# Editing a minibinder against bis(5'-adenosyl)-triphosphatase

The binder covered a surface of bis(5'-adenosyl)-triphosphatase that began at the target's N-terminal helix, around A3 and L7, and continued along the stretch from V10 to I18. Nearby lay the target's R36, T99 to K101, and F140. The binder, 63 residues long, met this surface with two helices and a C-terminal tail.

Target sequence: MAAEQALRGVLQFGSHVIPRAQVFLLTPLSFAFTNRKPILPGHVLVATRRPVERFQDLSTEEVGDLFHCAHRVAPVISRIFGGTSLTISVQDGPDAGQTVKQVHVHIIPRRPGDFQRNDDIYHELEEHDSGVGSSEEGKFRSHKEMTDEAARLAVYFPDPH

Starting binder: MTLEEVMALWDETERYFMEAARKELAKHPELSEEQKQRILQKIKDEFKIRKDTARKNYNGSSY

All structures and outcomes here were predicted by a structural model and, however plausible, were not verified by measurement. Each candidate was made from the current lead, the best design up to that point, and compared with it. The starting binder was the first lead. Edits always refer to binder positions.

## S61V + S62E

With the tail edits S61V + S62E, predicted affinity fell sharply. The binder's S61 had rested against target T99 and hydrogen-bonded through its backbone to H16, while S62 touched target F140. The candidate could not be placed reliably on the target. Branched valine might have crowded the tail, but an added charge came with it, so neither could be singled out.

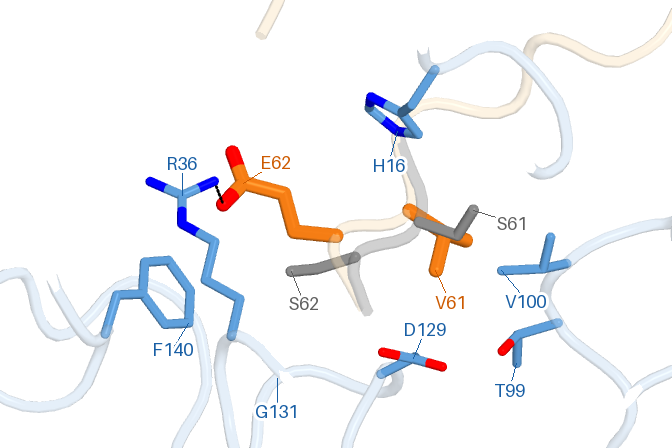
S61V + S62E near target H16, R36, T99 and F140, with old side chains gray, new ones orange and target residues blue. Here and below, any dashes link polar atoms that lie close in one sampled model; the text follows the consensus of the predictions, so the two can differ.

## S61A + Y63F

S61A + Y63F, which removed a hydroxyl at each position, lowered predicted affinity. The binder's Y63 had nestled among target F13, H16, I18, F33, R36 and M146 and hydrogen-bonded to Q22. Phenylalanine kept the ring, yet no dependable binding arrangement emerged. One or both hydroxyls may have helped position the tail.

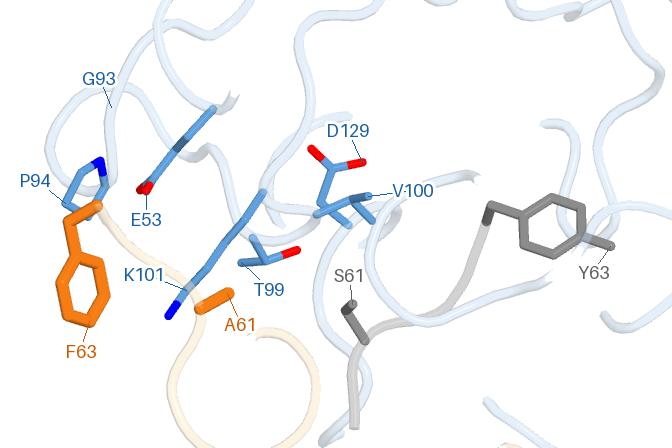
S61A + Y63F laid onto the earlier pose, with target P94, T99, V100 and K101.

## I43K + S61D

I43K + S61D brought a large fall in predicted affinity. In the second helix, the binder's I43 had lain against target A3, whose methyl group offered little to a charged lysine. Aspartate added another charge beside target T99. Either could have been costly, though the model left the complex too uncertain to tell.

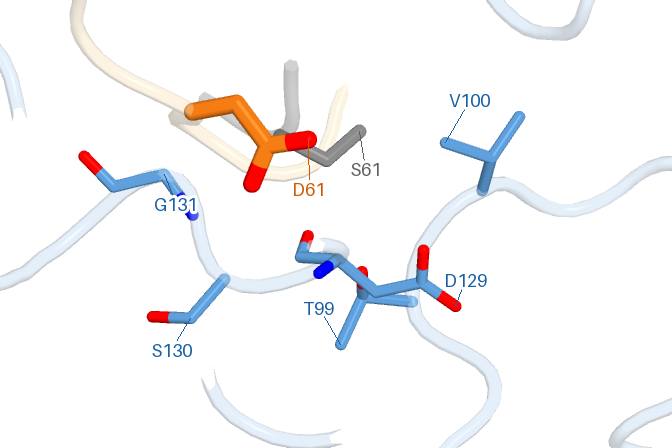
S61D laid onto the earlier pose, with target T99, V100 and D129.

## F17E + K42R

For F17E + K42R, predicted affinity dropped steeply. The binder's F17, in the first helix, had covered target G9 and V10, and K42 had touched target A3. No trustworthy pose remained. Arginine preserved lysine's charge, so placing a carboxylate on a nonpolar patch seemed the likelier problem.

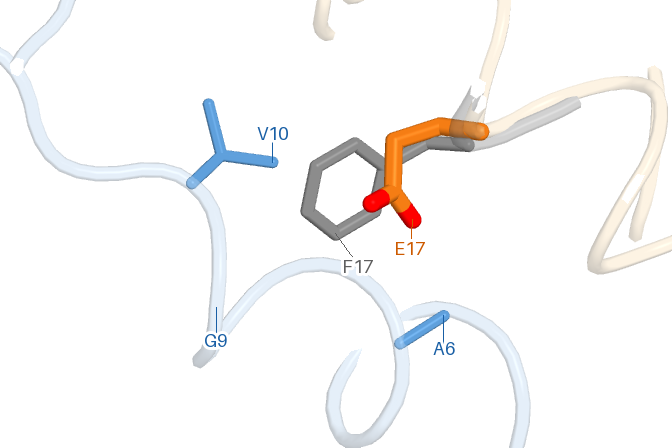
F17E laid onto the earlier pose, with target A6, G9 and V10.

## L9I + E46S + Y63M

L9I + E46S + Y63M left predicted affinity about level, and the current lead stayed. The binder, however, sat differently. Its residue 9, formerly just grazing target V17, now met A3 and A6. Residue 46 left target L7 to hydrogen-bond with R20 and touch P160, and methionine 63 had no lasting contact. Losing the tyrosine may have freed the binder to move, so the tie said little about these edits in the original pose.

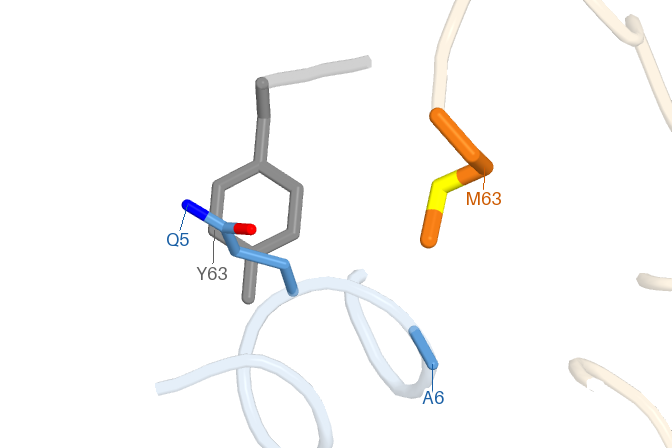
Y63M, with the old binder laid onto the new pose and target Q5 and A6 drawn.

## F47A + K56A

After F47A + K56A in the second helix, predicted affinity declined and the binder's placement became uncertain. Its F47 had covered target L7 and V10, whereas K56 only brushed target K101. Alanine could not fill the space of a ring, so the loss of nonpolar bulk at 47 was the more plausible cause.

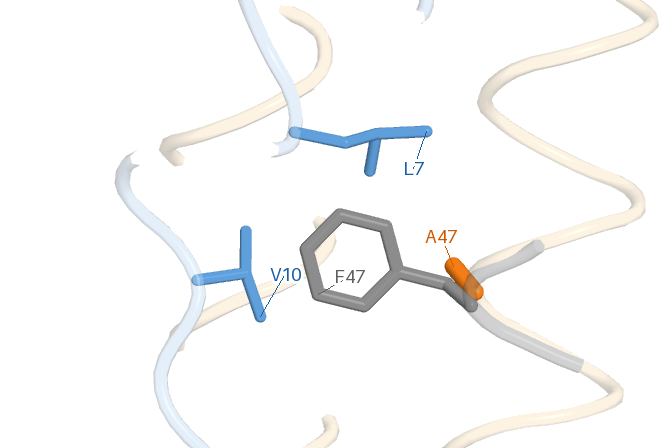
F47A laid onto the earlier pose, with target L7 and V10.

## K42D + R50N + Y58F

K42D + R50N + Y58F reduced predicted affinity. The binder's R50 had lain along target V10, hydrogen-bonding to its backbone and, through its own backbone, to Q12. Asparagine may have offered too little surface there. The candidate also reversed a charge beside target A3 and removed a hydroxyl from the ring against target S15. Without a reliable pose, these effects could not be separated.

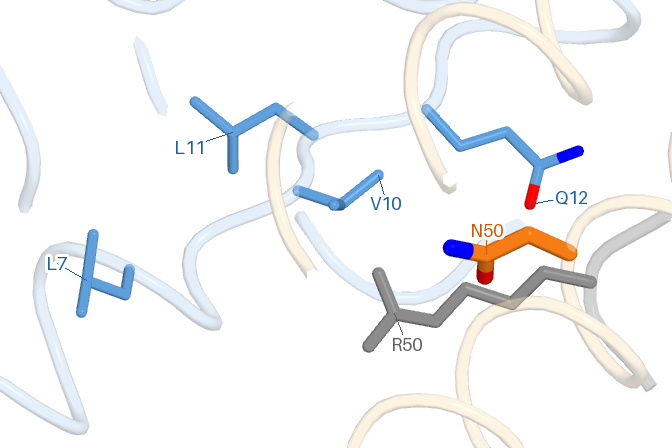
R50N with target L7, V10, L11 and Q12.

## W10R + F17Y + I43T

The combination W10R + F17Y + I43T weakened predicted affinity and gave no convincing complex. The binder's W10, in the first helix, had spread across target V10, Q12, H16 and V17 and hydrogen-bonded to the S15 backbone. Arginine could donate hydrogen bonds but lacked that broad ring surface. The other edits added hydroxyls near target V10 and A3, so every change made a largely nonpolar face more polar.

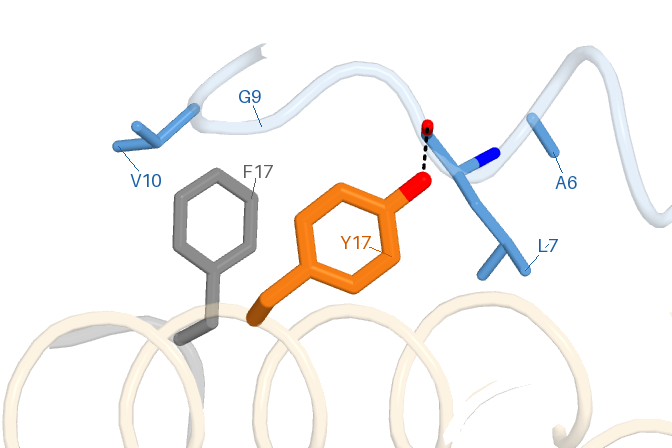
F17Y with target A6, L7, G9 and V10.

## R50H + S62E

With R50H + S62E, predicted affinity rose, and this candidate became the current lead. Histidine 50 gave up the hydrogen bond to the target's V10 backbone but still touched V10, and it gained packing and a further hydrogen bond with Q12. Glutamate 62 stayed against target F140 and formed a salt bridge with R36, a natural partner for an acid.

Elsewhere, binder E24 reached target A2, I43 reached L7 and T53 reached Q12. Binder F17 left target G9, and Y63 lost its hydrogen bond to Q22. Either edit could have supplied the gain. In hindsight, valine looked the likelier liability in S61V + S62E.

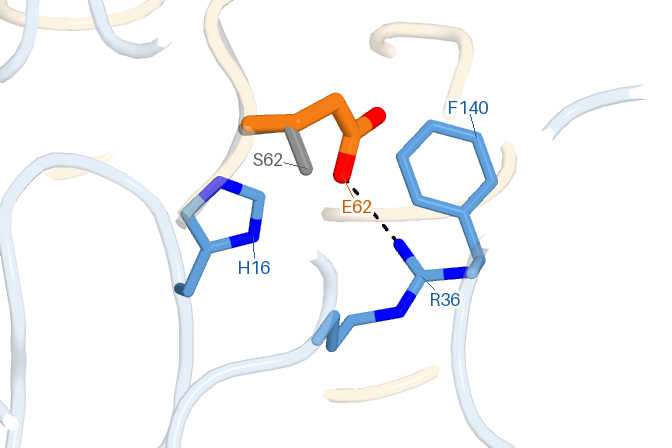
S62E with target H16, R36 and F140.

## V6S + T53Y

V6S + T53Y sent predicted affinity down and left the pose unresolved. The binder's V6, early in the first helix, had touched target S15, while T53 in the second lay against target Q12 and P51. Serine removed nonpolar surface at one site, and tyrosine may have been too large for the other.

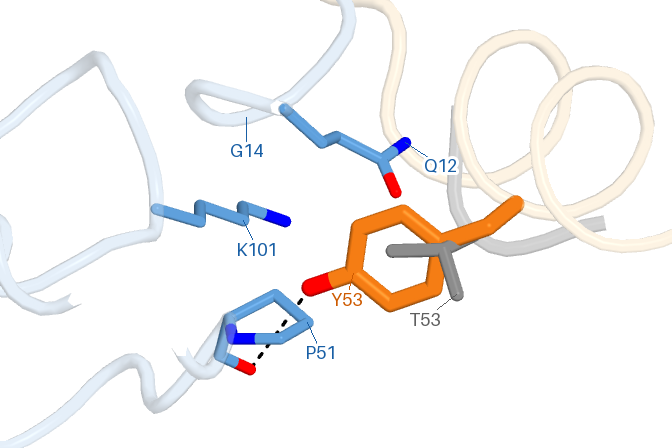
T53Y with target Q12, G14, P51 and K101.

## F17I + I43F

F17I + I43F raised predicted affinity and became the current lead. The smaller isoleucine 17 kept target A6 and V10 but released L7. Phenylalanine 43 retained target A3 and L7 and extended to E4, while binder H50 stopped packing against target Q12. Moving the ring from one helix to the other may have fitted the target's N-terminal helix better while keeping both positions hydrophobic.

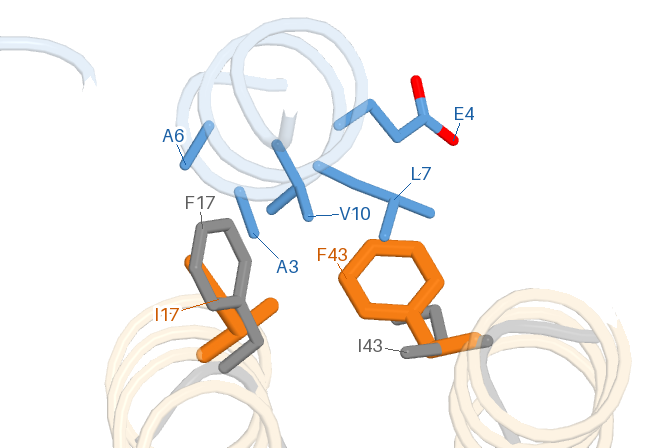
F17I + I43F with target A3, E4, A6, L7 and V10.

## W10L + F43Y

Under W10L + F43Y, predicted affinity fell a long way, and the model found no firm placement. Leucine 10 was hydrophobic, but it could neither match tryptophan's spread from target V10 to V17 nor donate a side-chain hydrogen bond to the S15 backbone. Tyrosine 43 added a hydroxyl to the ring that had covered target A3, E4 and L7. The tryptophan seemed the greater loss, although it was not tested alone.

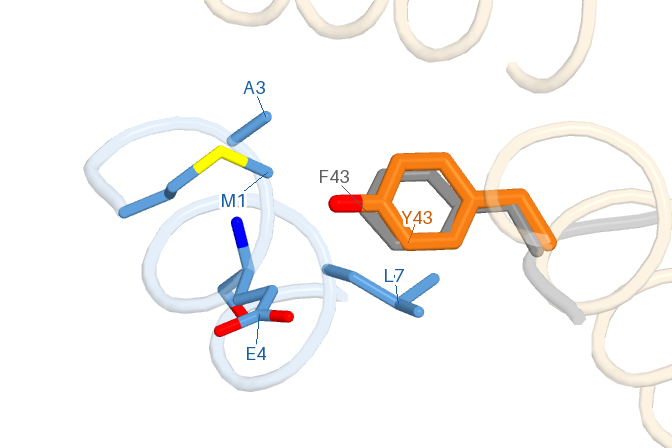
F43Y laid onto the earlier pose, with target M1, A3, E4 and L7.

## Y16E + K27N + F47M

Y16E + K27N + F47M lifted predicted affinity, and the candidate took over as the current lead. Binder positions 16 and 27, both in the first helix, had no persistent target contact before or after. Methionine 47 kept target L7 but let go of V10, and binder I17 lost A6 and V10. These contacts did not explain the gain. Position 47 evidently did not require a ring, and flexible methionine may have preserved the nonpolar bulk that alanine had lacked.

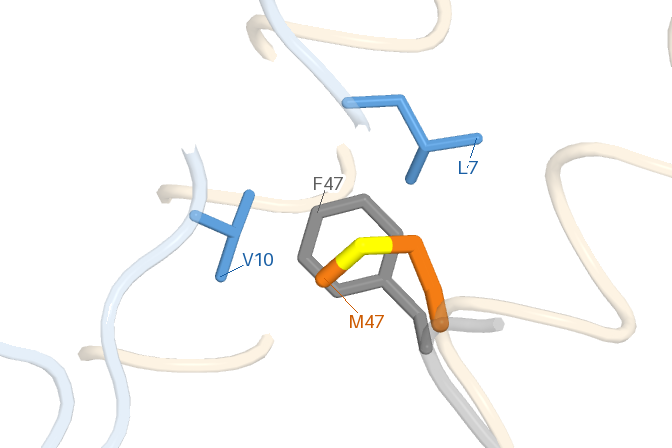
F47M with target L7 and V10.

## Y58F + S61K

The tail edits Y58F + S61K cut predicted affinity sharply. Phenylalanine 58 touched target S15 just as tyrosine had. Lysine 61 kept target T99 and reached S130, but lost V100 and the backbone hydrogen bond to H16. Binder Y63 also lost its backbone hydrogen bond with target R36. The long side chain may have pulled the tail out of register, though a cost from the missing hydroxyl at 58 could not be excluded.

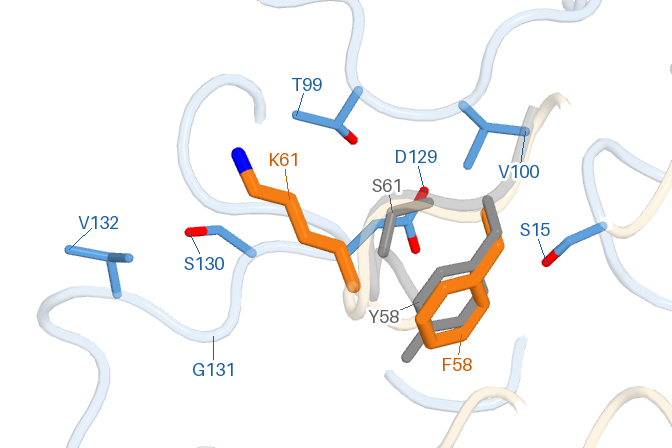
Y58F + S61K with target S15, T99, V100 and S130.

## W10Q + N59S + E62G

For W10Q + N59S + E62G, the fall in predicted affinity was large, and no reliable complex formed. Glutamine removed the broad ring over the target's V10 to V17 stretch. Serine shortened the residue that had hydrogen-bonded to the target's T99 backbone. Glycine gave up the side chain that had paired with target R36 and touched F140, and probably loosened the tail. Any of the three could have mattered.

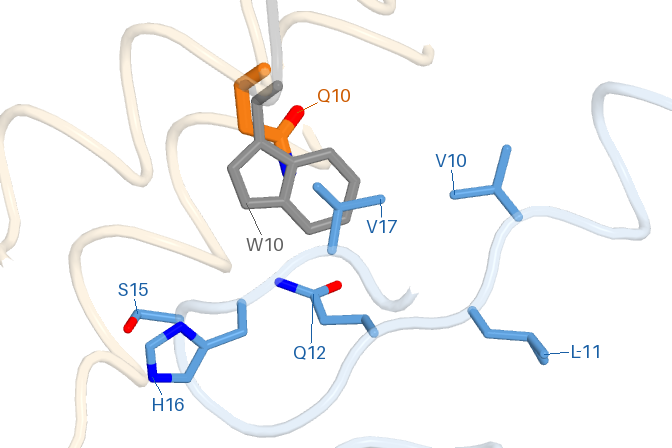
W10Q laid onto the earlier pose, with target V10, Q12, S15, H16 and V17.

## F43L + H50Y

With F43L + H50Y, predicted affinity dropped markedly. Leucine 43 kept target A3 and L7 but exchanged E4 for A6. Tyrosine 50 lay against target V10 and Q12 and preserved the backbone hydrogen bond, but lacked histidine's additional bond to Q12. Binder I17 moved from target L7 to V10, and E24 lost both M1 and its hydrogen bond to the A2 backbone. Together, the edits appeared to unsettle the fit around the target's N-terminus.

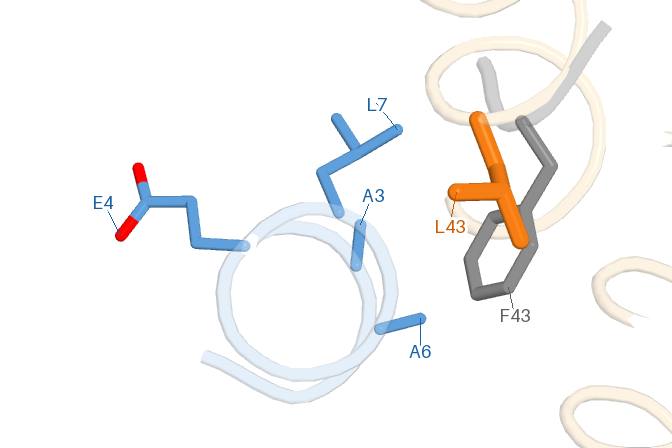
F43L with target A3, E4, A6 and L7.

## I17F + F43I + H50R

I17F + F43I + H50R restored three starting residues, and predicted affinity fell steeply. In the current lead, I17 and F43 had shared target L7, while H50 hydrogen-bonded to target Q12. The candidate had no dependable pose, although the same three residues had been accommodated in the starting binder. Their effect may have depended on neighbors, including the methionine now at 47.

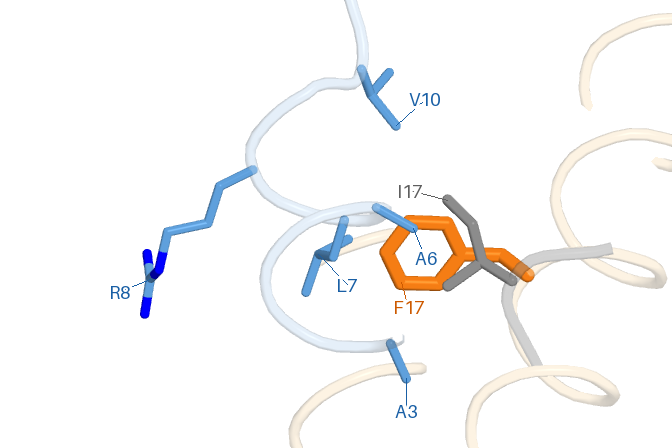
I17F laid onto the earlier pose, with target A3, A6, L7 and V10.

## E46G + E62S

E46G + E62S produced a large decline in predicted affinity. Glycine 46 scarcely reached target L7, where glutamate had rested, and glycine also tends to destabilize helices. Serine 62 kept target F140 and made a backbone hydrogen bond with D129, but the salt bridge to R36 was gone. Binder T13 and I17 gained target V10, while E24 lost its hydrogen bonds to the A2 and A3 backbones. The result fitted a useful role for the salt bridge without isolating it.

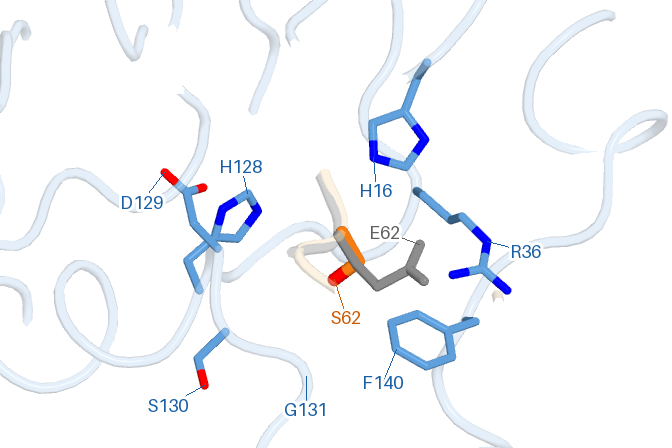
E62S with target H16, R36, D129 and F140.

## What this target wants from a binder

The best design was the Y16E + K27N + F47M candidate, which also carried R50H + S62E and F17I + I43F. Its predicted affinity was far above that of the starting binder, and its interface was modelled with confidence.

Final binder: MTLEEVMALWDETEREIMEAARKELANHPELSEEQKQRILQKFKDEMKIHKDTARKNYNGSEY

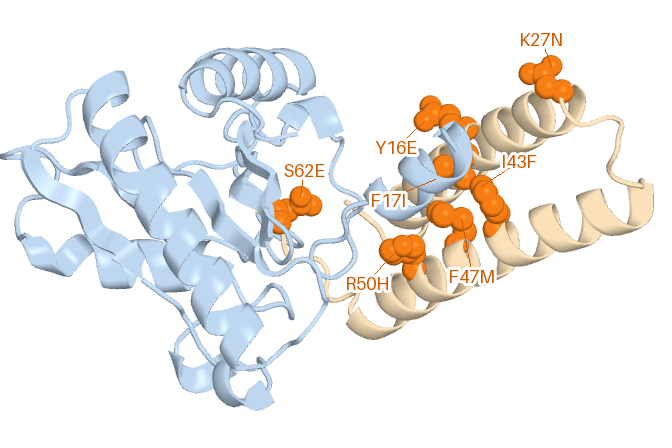
The whole final complex, with the target pale blue, the binder pale orange and the side chains that differ from the start as orange spheres.

Because edits always came in groups, each preference remained an inference. Around the target's N-terminal helix, the predictions favored a hydrophobic cluster of binder I17, F43 and M47 meeting L7, with E46 alongside and E24 hydrogen-bonding to the A2 and A3 backbones. Candidates with charges or hydroxyls at 17 or 43, alanine at 47 or glycine at 46 all fared worse.

Over the target's V10 to V17 stretch, they favored tryptophan at binder position 10, which offered both a broad ring and a hydrogen-bond donor. Arginine, leucine and glutamine each appeared there only in poorer candidates. They also favored histidine at 50 as a partner for target Q12, with compact V6 and T53 kept nearby.

In the tail, the predictions favored keeping Y58 and N59, a small serine at 61 beside target T99, an acid at 62 facing target R36, and tyrosine at 63 among target F13, I18 and F33. Every candidate that replaced S61 lost predicted affinity, and those that replaced Y63 either lost their pose or adopted another.